Researcher: The target is the bacterial phosphocarrier protein HPr: MAYSDKDISKDAVIVNELGLHARSAAKIAEVARHAKSNVWIIKGSEKVDAKSIIDMLTLGCTKGSNITIKIDCQPDIEVLDRIVRLVESGFGE

The starting binder is a nanobody: QLQLVESGGGLVQAGGSMRLSCAASRNIDGILLGWHRQAPGKQRELVAKIFEDLIAYADSVKGRFTISRDNTKNTVYLQMNSLKVEDTAVYYCAALDPTINKRYWGQGTQVTVSS

Predicted structure:
């Protein structure tokens, strides 16, 4: 899809004690399922599918980790924002 | 510290089956476990991974290989069916503690599939 890229990725910091573990990854995956296209979680050079709990666990995001949430298309901006808010709130933990 | 010891490798004819085992030196609750392999002249690649009831496979082995675990024995298994010559590789057991981002590897076991 060729169109102007605008606000397709946002950074967040992991703030909960257990980090991105099975339960918190499940919360991201549930939100990501509402996206029309791909949603990605990036840590350093590693990029994984935000719809996959086991792939997100592979990142090893601990408290204090910086991550980037990226969407492939602009219509998914609300999904991106919901995931950022979920991360910044510590997954309600 | 987590030590991983693989067993079960060897020589098998194409179309055959083989089961690999990996014994961990301590409790594996909360640990992401997996199998990787490295064929001669190639990079090490993921074969399968498991965390609790969540499982993922490389496309090249889907439908032929099954990963499983027995937490009471601290052991992870790889059942390999319908083996092909291209499955020939050294197979490594791997563990990741995702809460501290710490990885552990076994020494590997050779699997050789003859035609």
């Amino acid at each position: 899809m060729a169109y102007s890229d605008k606000d397709i990725s946002k950074d967040a910091v992991i703030v909960n004690e257990l980090g991105l573990h099975a339960r918190s990854a499940a919360k991201i995956a549930e939100v990501a399922r509402h996206a029309k296209s791909n949603v990605w979680i990036i840590k350093g050079s590693e990029k994984v599918d935000a719809k996959s709990i086991i792939d997100m666990l592979t990142l090893g995001c601990t408290k204090g980790s910086n991550i980037t949430i990226k969407i492939d298309c602009q219509p998914d901006i609300e999904v991106l924002d919901r995931i950022v808010r979920l991360v910044e709130s510590g997954f309600g933990e | 510290q987590l030590q991983l010891v693989e067993s079960g490798g060897g020589l098998v004819q194409a179309g055959g089956s083989m089961r690999l085992s990996c014994a961990a030196s301590r409790n594996i609750d909360g640990i992401l476990l997996g199998w990787h392999r490295q064929a001669p002249g190639k990079q090490r690649e993921l074969v399968a991974k498991i965390f609790e009831d969540l499982i993922a496979y490389a496309d090249s082995v889907k439908g032929r290989f099954t990963i499983s675990r027995d937490n009471t024995k601290n052991t992870v298994y790889l059942q390999m069916n319908s083996l092909k010559v291209e499955d020939t590789a050294v197979y490594y057991c791997a563990a990741l503690d995702p809460t501290i981002n710490k990885r552990y590897w076994g020494q590997g076991t050779q699997v050789t599939v003859s035609s």

Where do they meet?

Modeller: Mainly along a target helix carrying I54, D55, L57 and T58, and the loops beside it. Numbering runs sequentially along each chain. The binder's L32 in CDR1, F51 and L54 in CDR2, and L96 in CDR3 cover the helix, while its K49 forms a salt bridge with target D55. All the structures and binding effects here come from computation rather than measurement.

Researcher: I'm deciding whether to order the A56V, I100H variant. Does it bind better or worse than the start?

Modeller: Worse; predicted binding drops. Binder A56 in CDR2 only grazes target I54, and binder I100 in CDR3 grazes target T62. The variant cannot be placed reliably, so contacts don't explain the loss. The start remains the parent sequence, the best design so far, on which the next step builds.

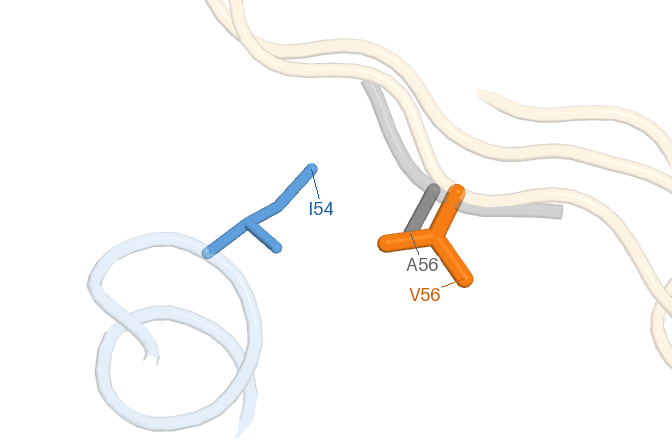
A56V near target I54, with the old side chain gray, the new one orange and target residues blue. Here and below, any dashes link polar atoms that lie close in one sampled model; the text counts only contacts that most of the models share.

Researcher: Does F51K with P98D push affinity up or down?

Modeller: Far down, in the prediction. Binder F51 rests against target A22, I54 and L57, while P98 in CDR3 brushes L57 and the following loop. No dependable pose emerges after the swaps. Both put charges beside nonpolar surface, where shedding water is probably costly. Neither is kept.

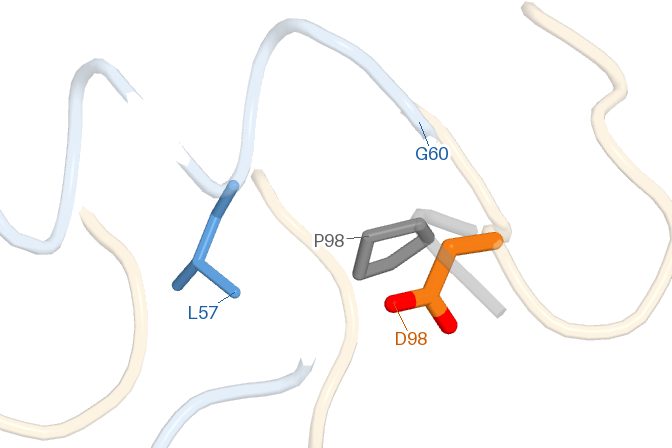
P98D laid onto the earlier design's pose, with target L57 and G60.

Researcher: Is K49Y with F51Y and P98T an upgrade?

Modeller: No, a large predicted downgrade, so the parent sequence stands. Binder K49 in CDR2 lies against target I54, pairs with D55 and hydrogen-bonds to T58. Tyrosine cannot supply its charge, and the other swaps add hydroxyls near target L57. Any of these could hurt, but the variant's placement is too uncertain to say which.

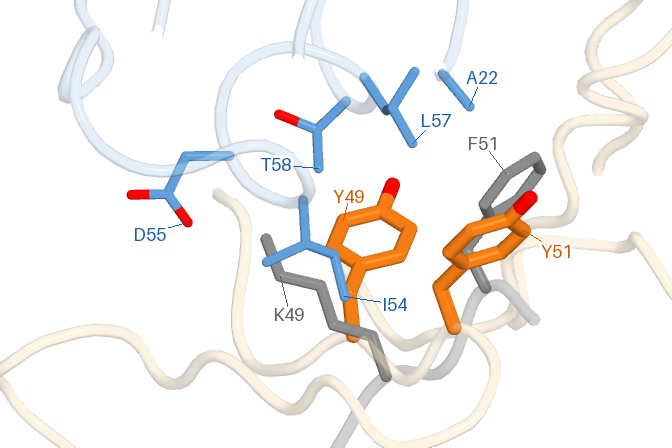
F51Y and K49Y with target A22, I54, D55, L57 and T58.

Researcher: Do I100N and N101H bring about stronger binding?

Modeller: No, modelled binding weakens greatly, and both are dropped. Binder N101 sits against target G60, while binder I100 hardly reaches target T62. Histidine's ring may fit poorly so near the target backbone, though without a reliable pose that remains a guess.

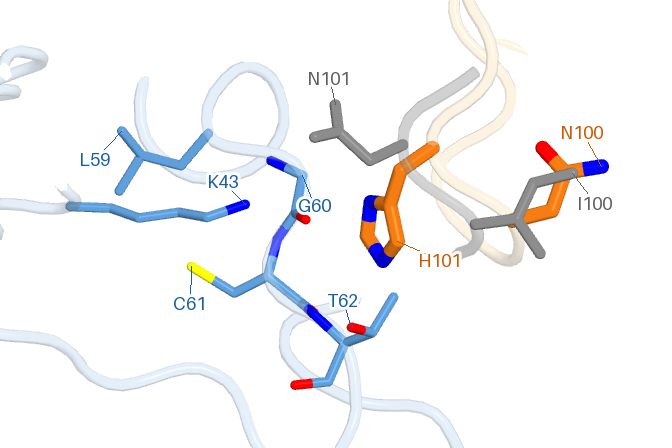
N101H and I100N with target K43, L59, G60, C61 and T62.

Researcher: Would A56K with I100T be expected to raise or lower binding?

Modeller: Raise it, most likely. Where alanine hardly reached the target, binder K56 lies against target D55 and forms a salt bridge. Binder T100 grazes target T62 just as isoleucine did, and binder P98 settles against target L57. The added charge pair is the likeliest cause, though this step doesn't isolate it. Both swaps enter the parent sequence.

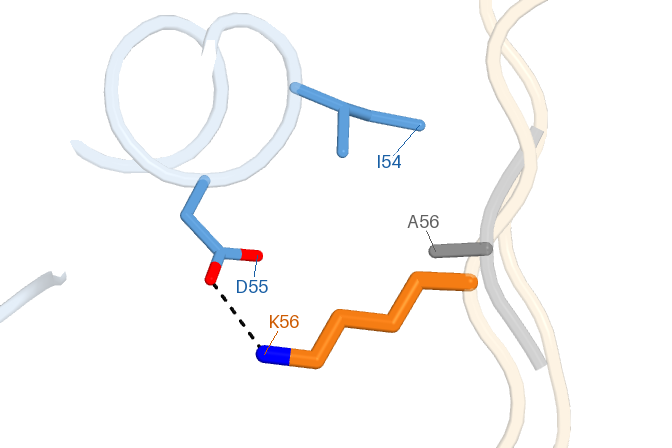
A56K with target I54 and D55.

Researcher: Does a K49R, T99S variant bind better or worse than this new parent sequence?

Modeller: Much worse, as computed, so neither stays. Binder R49 still meets target I54 and D55 but lacks lysine's hydrogen bond to T58. Binder S99 skims target L18 and H21, as threonine did, but no longer T62. The pose shifts: CDR3 gains backbone hydrogen bonds, while binder L32 leaves target L57 and T58, and binder F51 leaves target A22. Those losses may outweigh the gains.

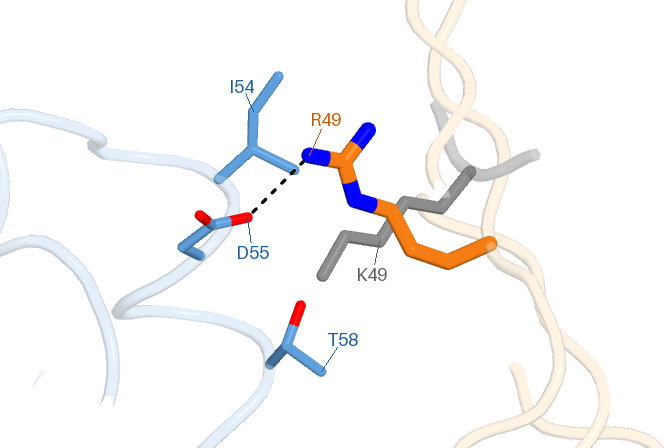
K49R with target I54, D55 and T58.

Researcher: I'd welcome your opinion on K49R paired with L32V. Does affinity go up or down?

Modeller: Sharply down, by prediction, and the pair is set aside. Binder L32 covers target L57 and T58, beside binder K49's bridge to target D55. The shorter valine might leave a gap over the helix, but the variant has no trustworthy pose to confirm that.

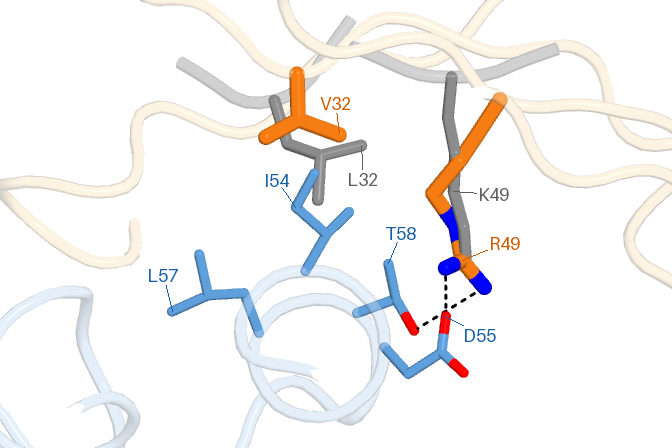
K49R and L32V with target I54, D55, L57 and T58.

Researcher: Is D29I with K102E an upgrade?

Modeller: Yes, a predicted upgrade, and both join the parent sequence. Neither binder position, 29 in CDR1 or 102 in CDR3, touches the target consistently before or after, so contacts don't explain it. Altered loop shape or longer-range electrostatics could contribute.

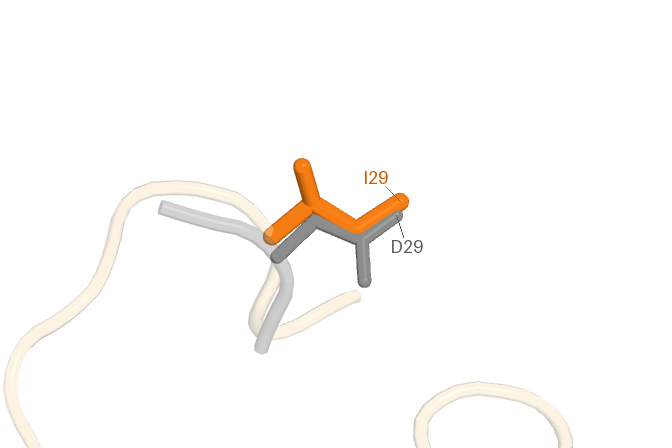
D29I, with no target residue close enough to be drawn.

Researcher: Do L54W and N101A strengthen binding?

Modeller: No, predicted binding weakens greatly, and neither is retained. Binder L54 covers target I53 and I54; tryptophan instead spreads over I54, D55 and T58. Binder A101 gives up asparagine's contact with target G60 and just brushes T62. In the shifted pose, binder K49 trades target D55 for E46, and binder L32 loses target L57. The bulky ring may be displacing its neighbours from the helix.

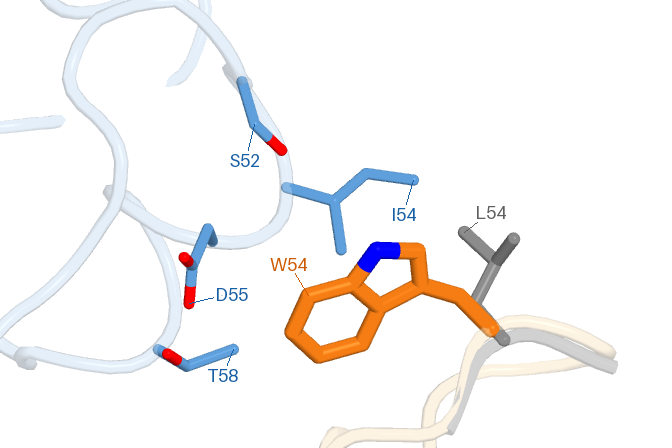
L54W with target S52, I54, D55 and T58, the old binder laid onto the new pose.

Researcher: Would K49R, L96V and N101A together be expected to raise or lower binding?

Modeller: Raise it, most likely, and all three are carried forward. Binder R49 keeps target I54 and the D55 bridge, and rests against T58 instead of hydrogen-bonding to it. Binder V96 covers target L57 as well as T58, and binder A101 moves from target G60 to L20 and H21.

The pose shifts too. Binder P98 gains a backbone hydrogen bond with target A22, and binder L32 and framework Q43 reach target I54 and S45 respectively, while binder F51 and L54 retain only target I54. Smaller CDR3 side chains may let the loop settle closer. K49R and N101A each appeared in losing variants, so the benefit may come from L96V or from the combination.

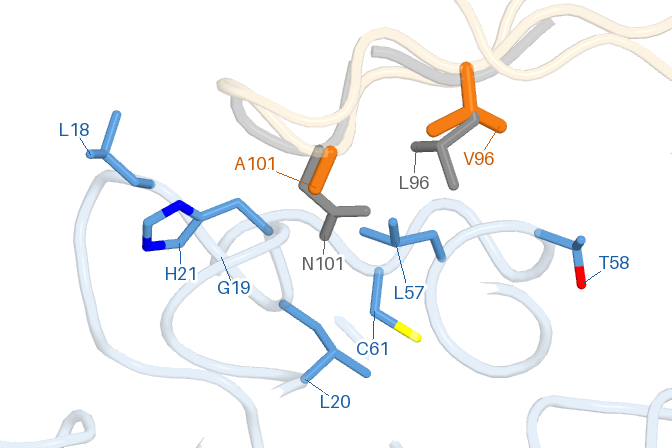
N101A and L96V with target L20, H21, L57 and T58, the old binder laid onto the new pose.

Researcher: Suppose I order P98I with R103Q. Is that better or worse than the parent sequence?

Modeller: Far worse in predicted binding, so both are discarded. Binder R103, although near the like-charged target K43, pairs with target E46, hydrogen-bonds to the backbone of T58 and L59, and leans on L59. Glutamine cannot form that salt bridge, and losing proline may loosen the backbone that meets target A22. The variant finds no convincing pose.

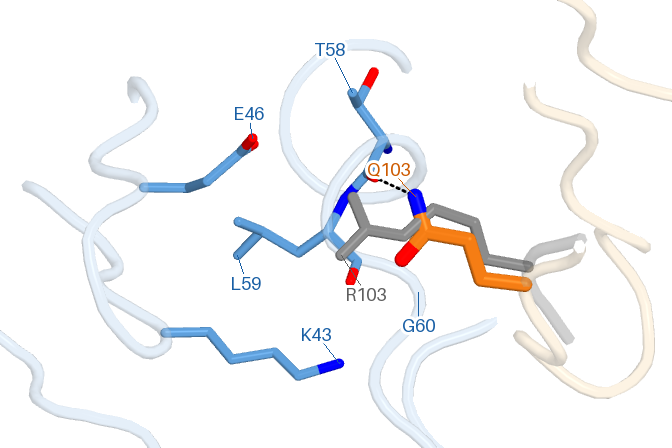
R103Q with target K43, E46, T58, L59 and G60.

Researcher: Which way do R49K and K56S push affinity?

Modeller: Steeply down, as modelled; the parent sequence holds. Binder K49 keeps arginine's contacts with target I54, D55 and T58, but serine at 56 loses the second bridge to D55 and has no lasting contact. That loss seems the likelier cause, and binder P98's new contact with target L57 doesn't compensate.

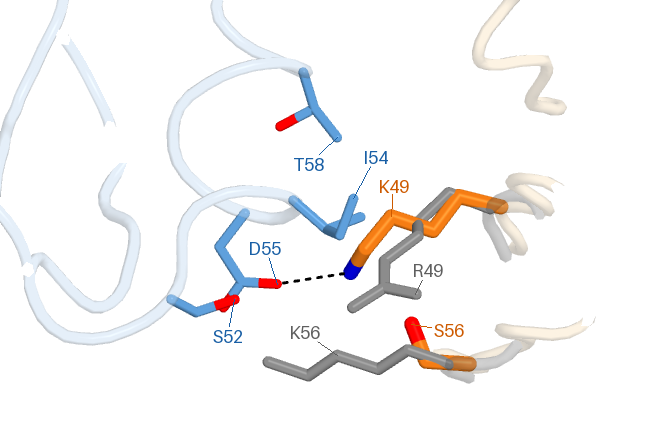
R49K and K56S with target S52, I54, D55 and T58.

Researcher: Is R49K with V96L and A101G an upgrade?

Modeller: No, a major predicted downgrade, and it is left behind. The pose slides back toward the earlier arrangement. Binder K49 regains its hydrogen bond to target T58, and binder F51 recovers target A22 and L57. But binder L96 exchanges target L57 for G60, glycine loses target L20 and H21, and the backbone bond to A22 disappears. This suggests that the CDR3 contacts are worth more than those recovered.

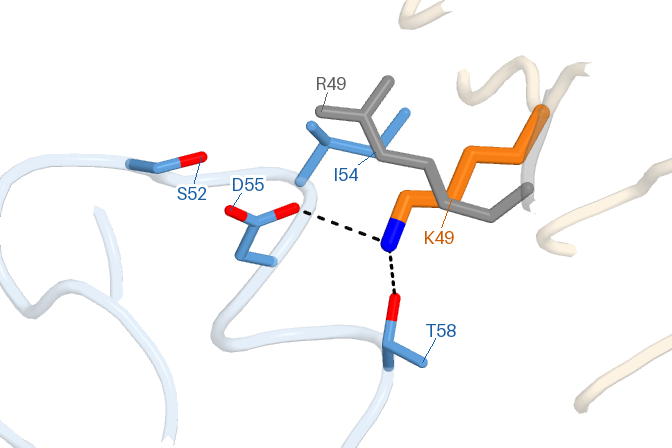
R49K with target S52, I54, D55 and T58.

Researcher: Does R49V with P98F give stronger binding?

Modeller: No, computed binding is much weaker, and neither swap survives. Valine cannot replace binder R49's bridge to target D55, and phenylalanine may crowd the spot where binder P98 bonds to target A22. With no reliable pose, the two effects can't be separated.

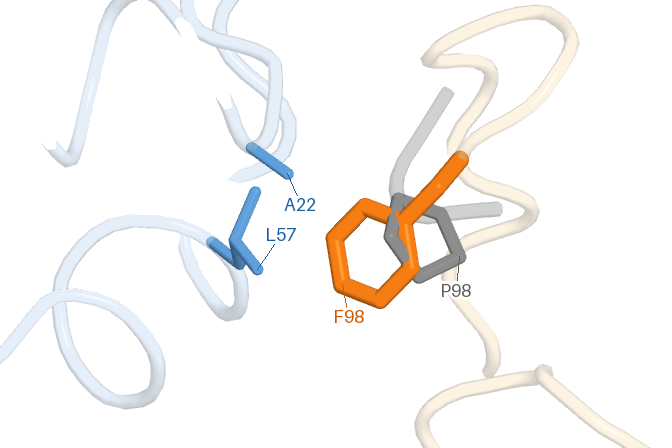
P98F laid onto the earlier design's pose, with target A22 and L57.

Researcher: Should I expect R49I and V96I to raise or lower binding?

Modeller: Lower it considerably, by prediction, so the parent sequence is unchanged. Binder I49 still covers target I54 and T58, and binder I96 covers target L57 and T58 as valine did. What disappears is position 49's bridge to target D55, which suggests that nonpolar contact alone is insufficient there.

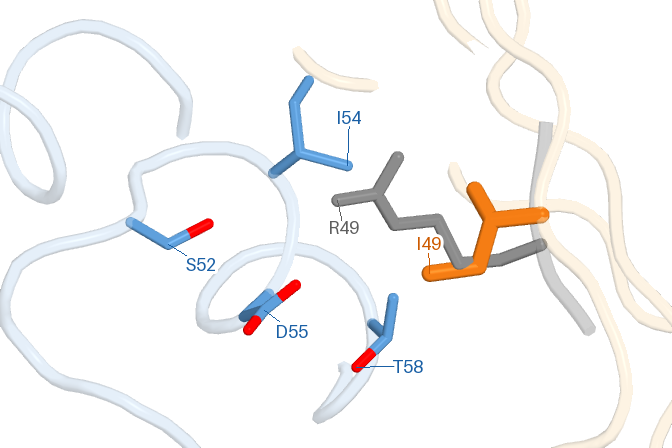
R49I with target S52, I54, D55 and T58.

Researcher: Does the K56N, T100W variant bind better or worse?

Modeller: Much worse; predicted binding drops and the variant is passed over. Binder N56 loses lysine's bridge to target D55, while binder W100, for all its size, only skims target L18 and H21. A few contacts appear elsewhere, but binder L32 and V96 lose part of their hold on the helix. The missing charge is again a plausible cause.

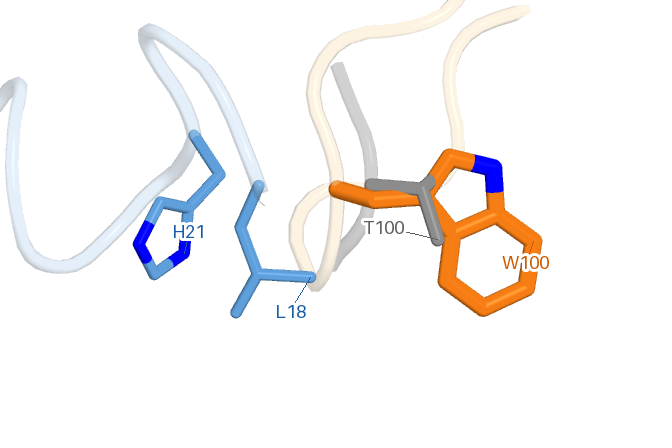
T100W with target L18 and H21.

Researcher: Do P98L and T100V move affinity up or down?

Modeller: Far down, in the prediction, so neither is adopted. Binder L98 keeps the backbone bond to target A22 and adds contact with L57, while binder V100 stays peripheral. Binder A101 gains target L18, G19 and T62 but loses H21, and binder V96 comes off target L57 and T58. Proline's rigidity may help keep the loop seated on the helix.

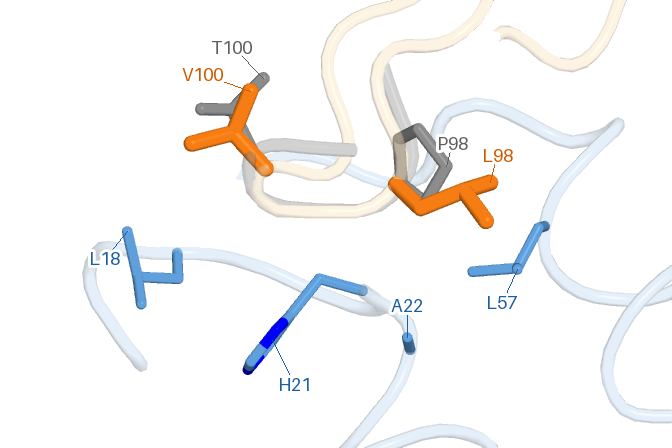
P98L and T100V with target L18, H21, A22 and L57.

Researcher: Is L32I with A101H and R103W an upgrade?

Modeller: No, a large computed downgrade, with no dependable pose. Binder L32 covers target I54, L57 and T58, where isoleucine's different branching could fit poorly. Histidine may be too large for alanine's place against target L20 and H21, and tryptophan cannot reproduce arginine's bridge to target E46. None is kept.

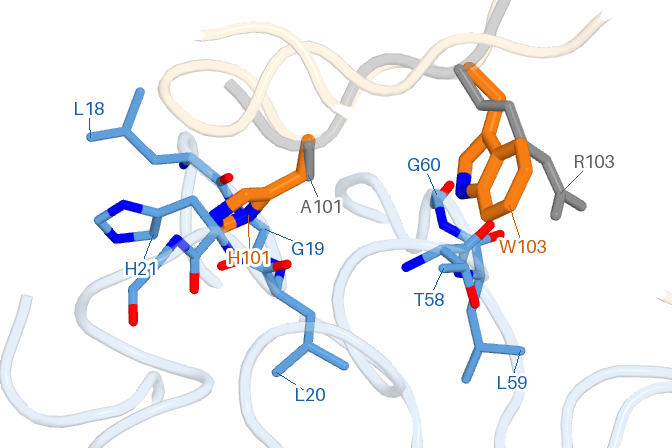
A101H and R103W laid onto the earlier design's pose, with target L20, H21, T58 and L59.

Researcher: Which design comes out best overall?

Modeller: The one carrying D29I, K49R, A56K, L96V, I100T, N101A and K102E: QLQLVESGGGLVQAGGSMRLSCAASRNIIGILLGWHRQAPGKQRELVARIFEDLIKYADSVKGRFTISRDNTKNTVYLQMNSLKVEDTAVYYCAAVDPTTAERYWGQGTQVTVSS

It is predicted to bind far better than the start, and its interface is modelled with confidence.

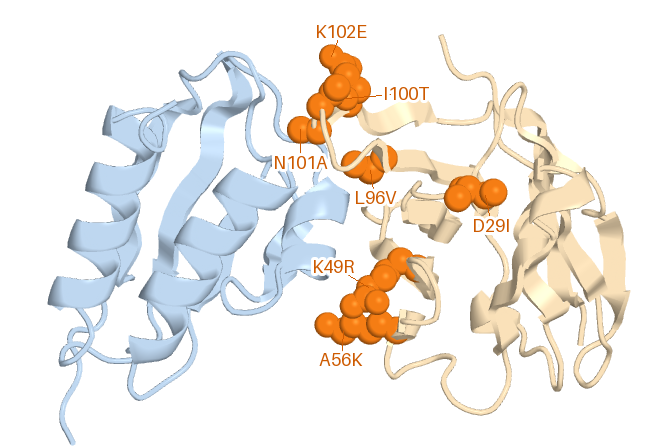
The final complex, with the target pale blue, the binder pale orange and side chains that differ from the start as orange spheres.

Researcher: What does this target want from a binder?

Modeller: The predictions favor nonpolar cover over the target helix, flanked by positive charges. Binder L32, F51, L54 and V96 between them cover target I54, L57 and T58. Long, positive side chains at binder 49 and 56 both pair with target D55, although arginine at 49 comes out ahead only alongside V96 and A101. Binder R103 engages target E46 and the backbone at the helix's end. In CDR3, the predictions favor compact valine at 96, proline at 98 beside target A22, and alanine at 101 against target L20 and H21.

They disfavor removing those positive charges, putting charges at binder 51 and 98, replacing the proline, or adding bulky rings at binder 54 or 101. Since every step combines swaps, each preference at a single position remains an inference.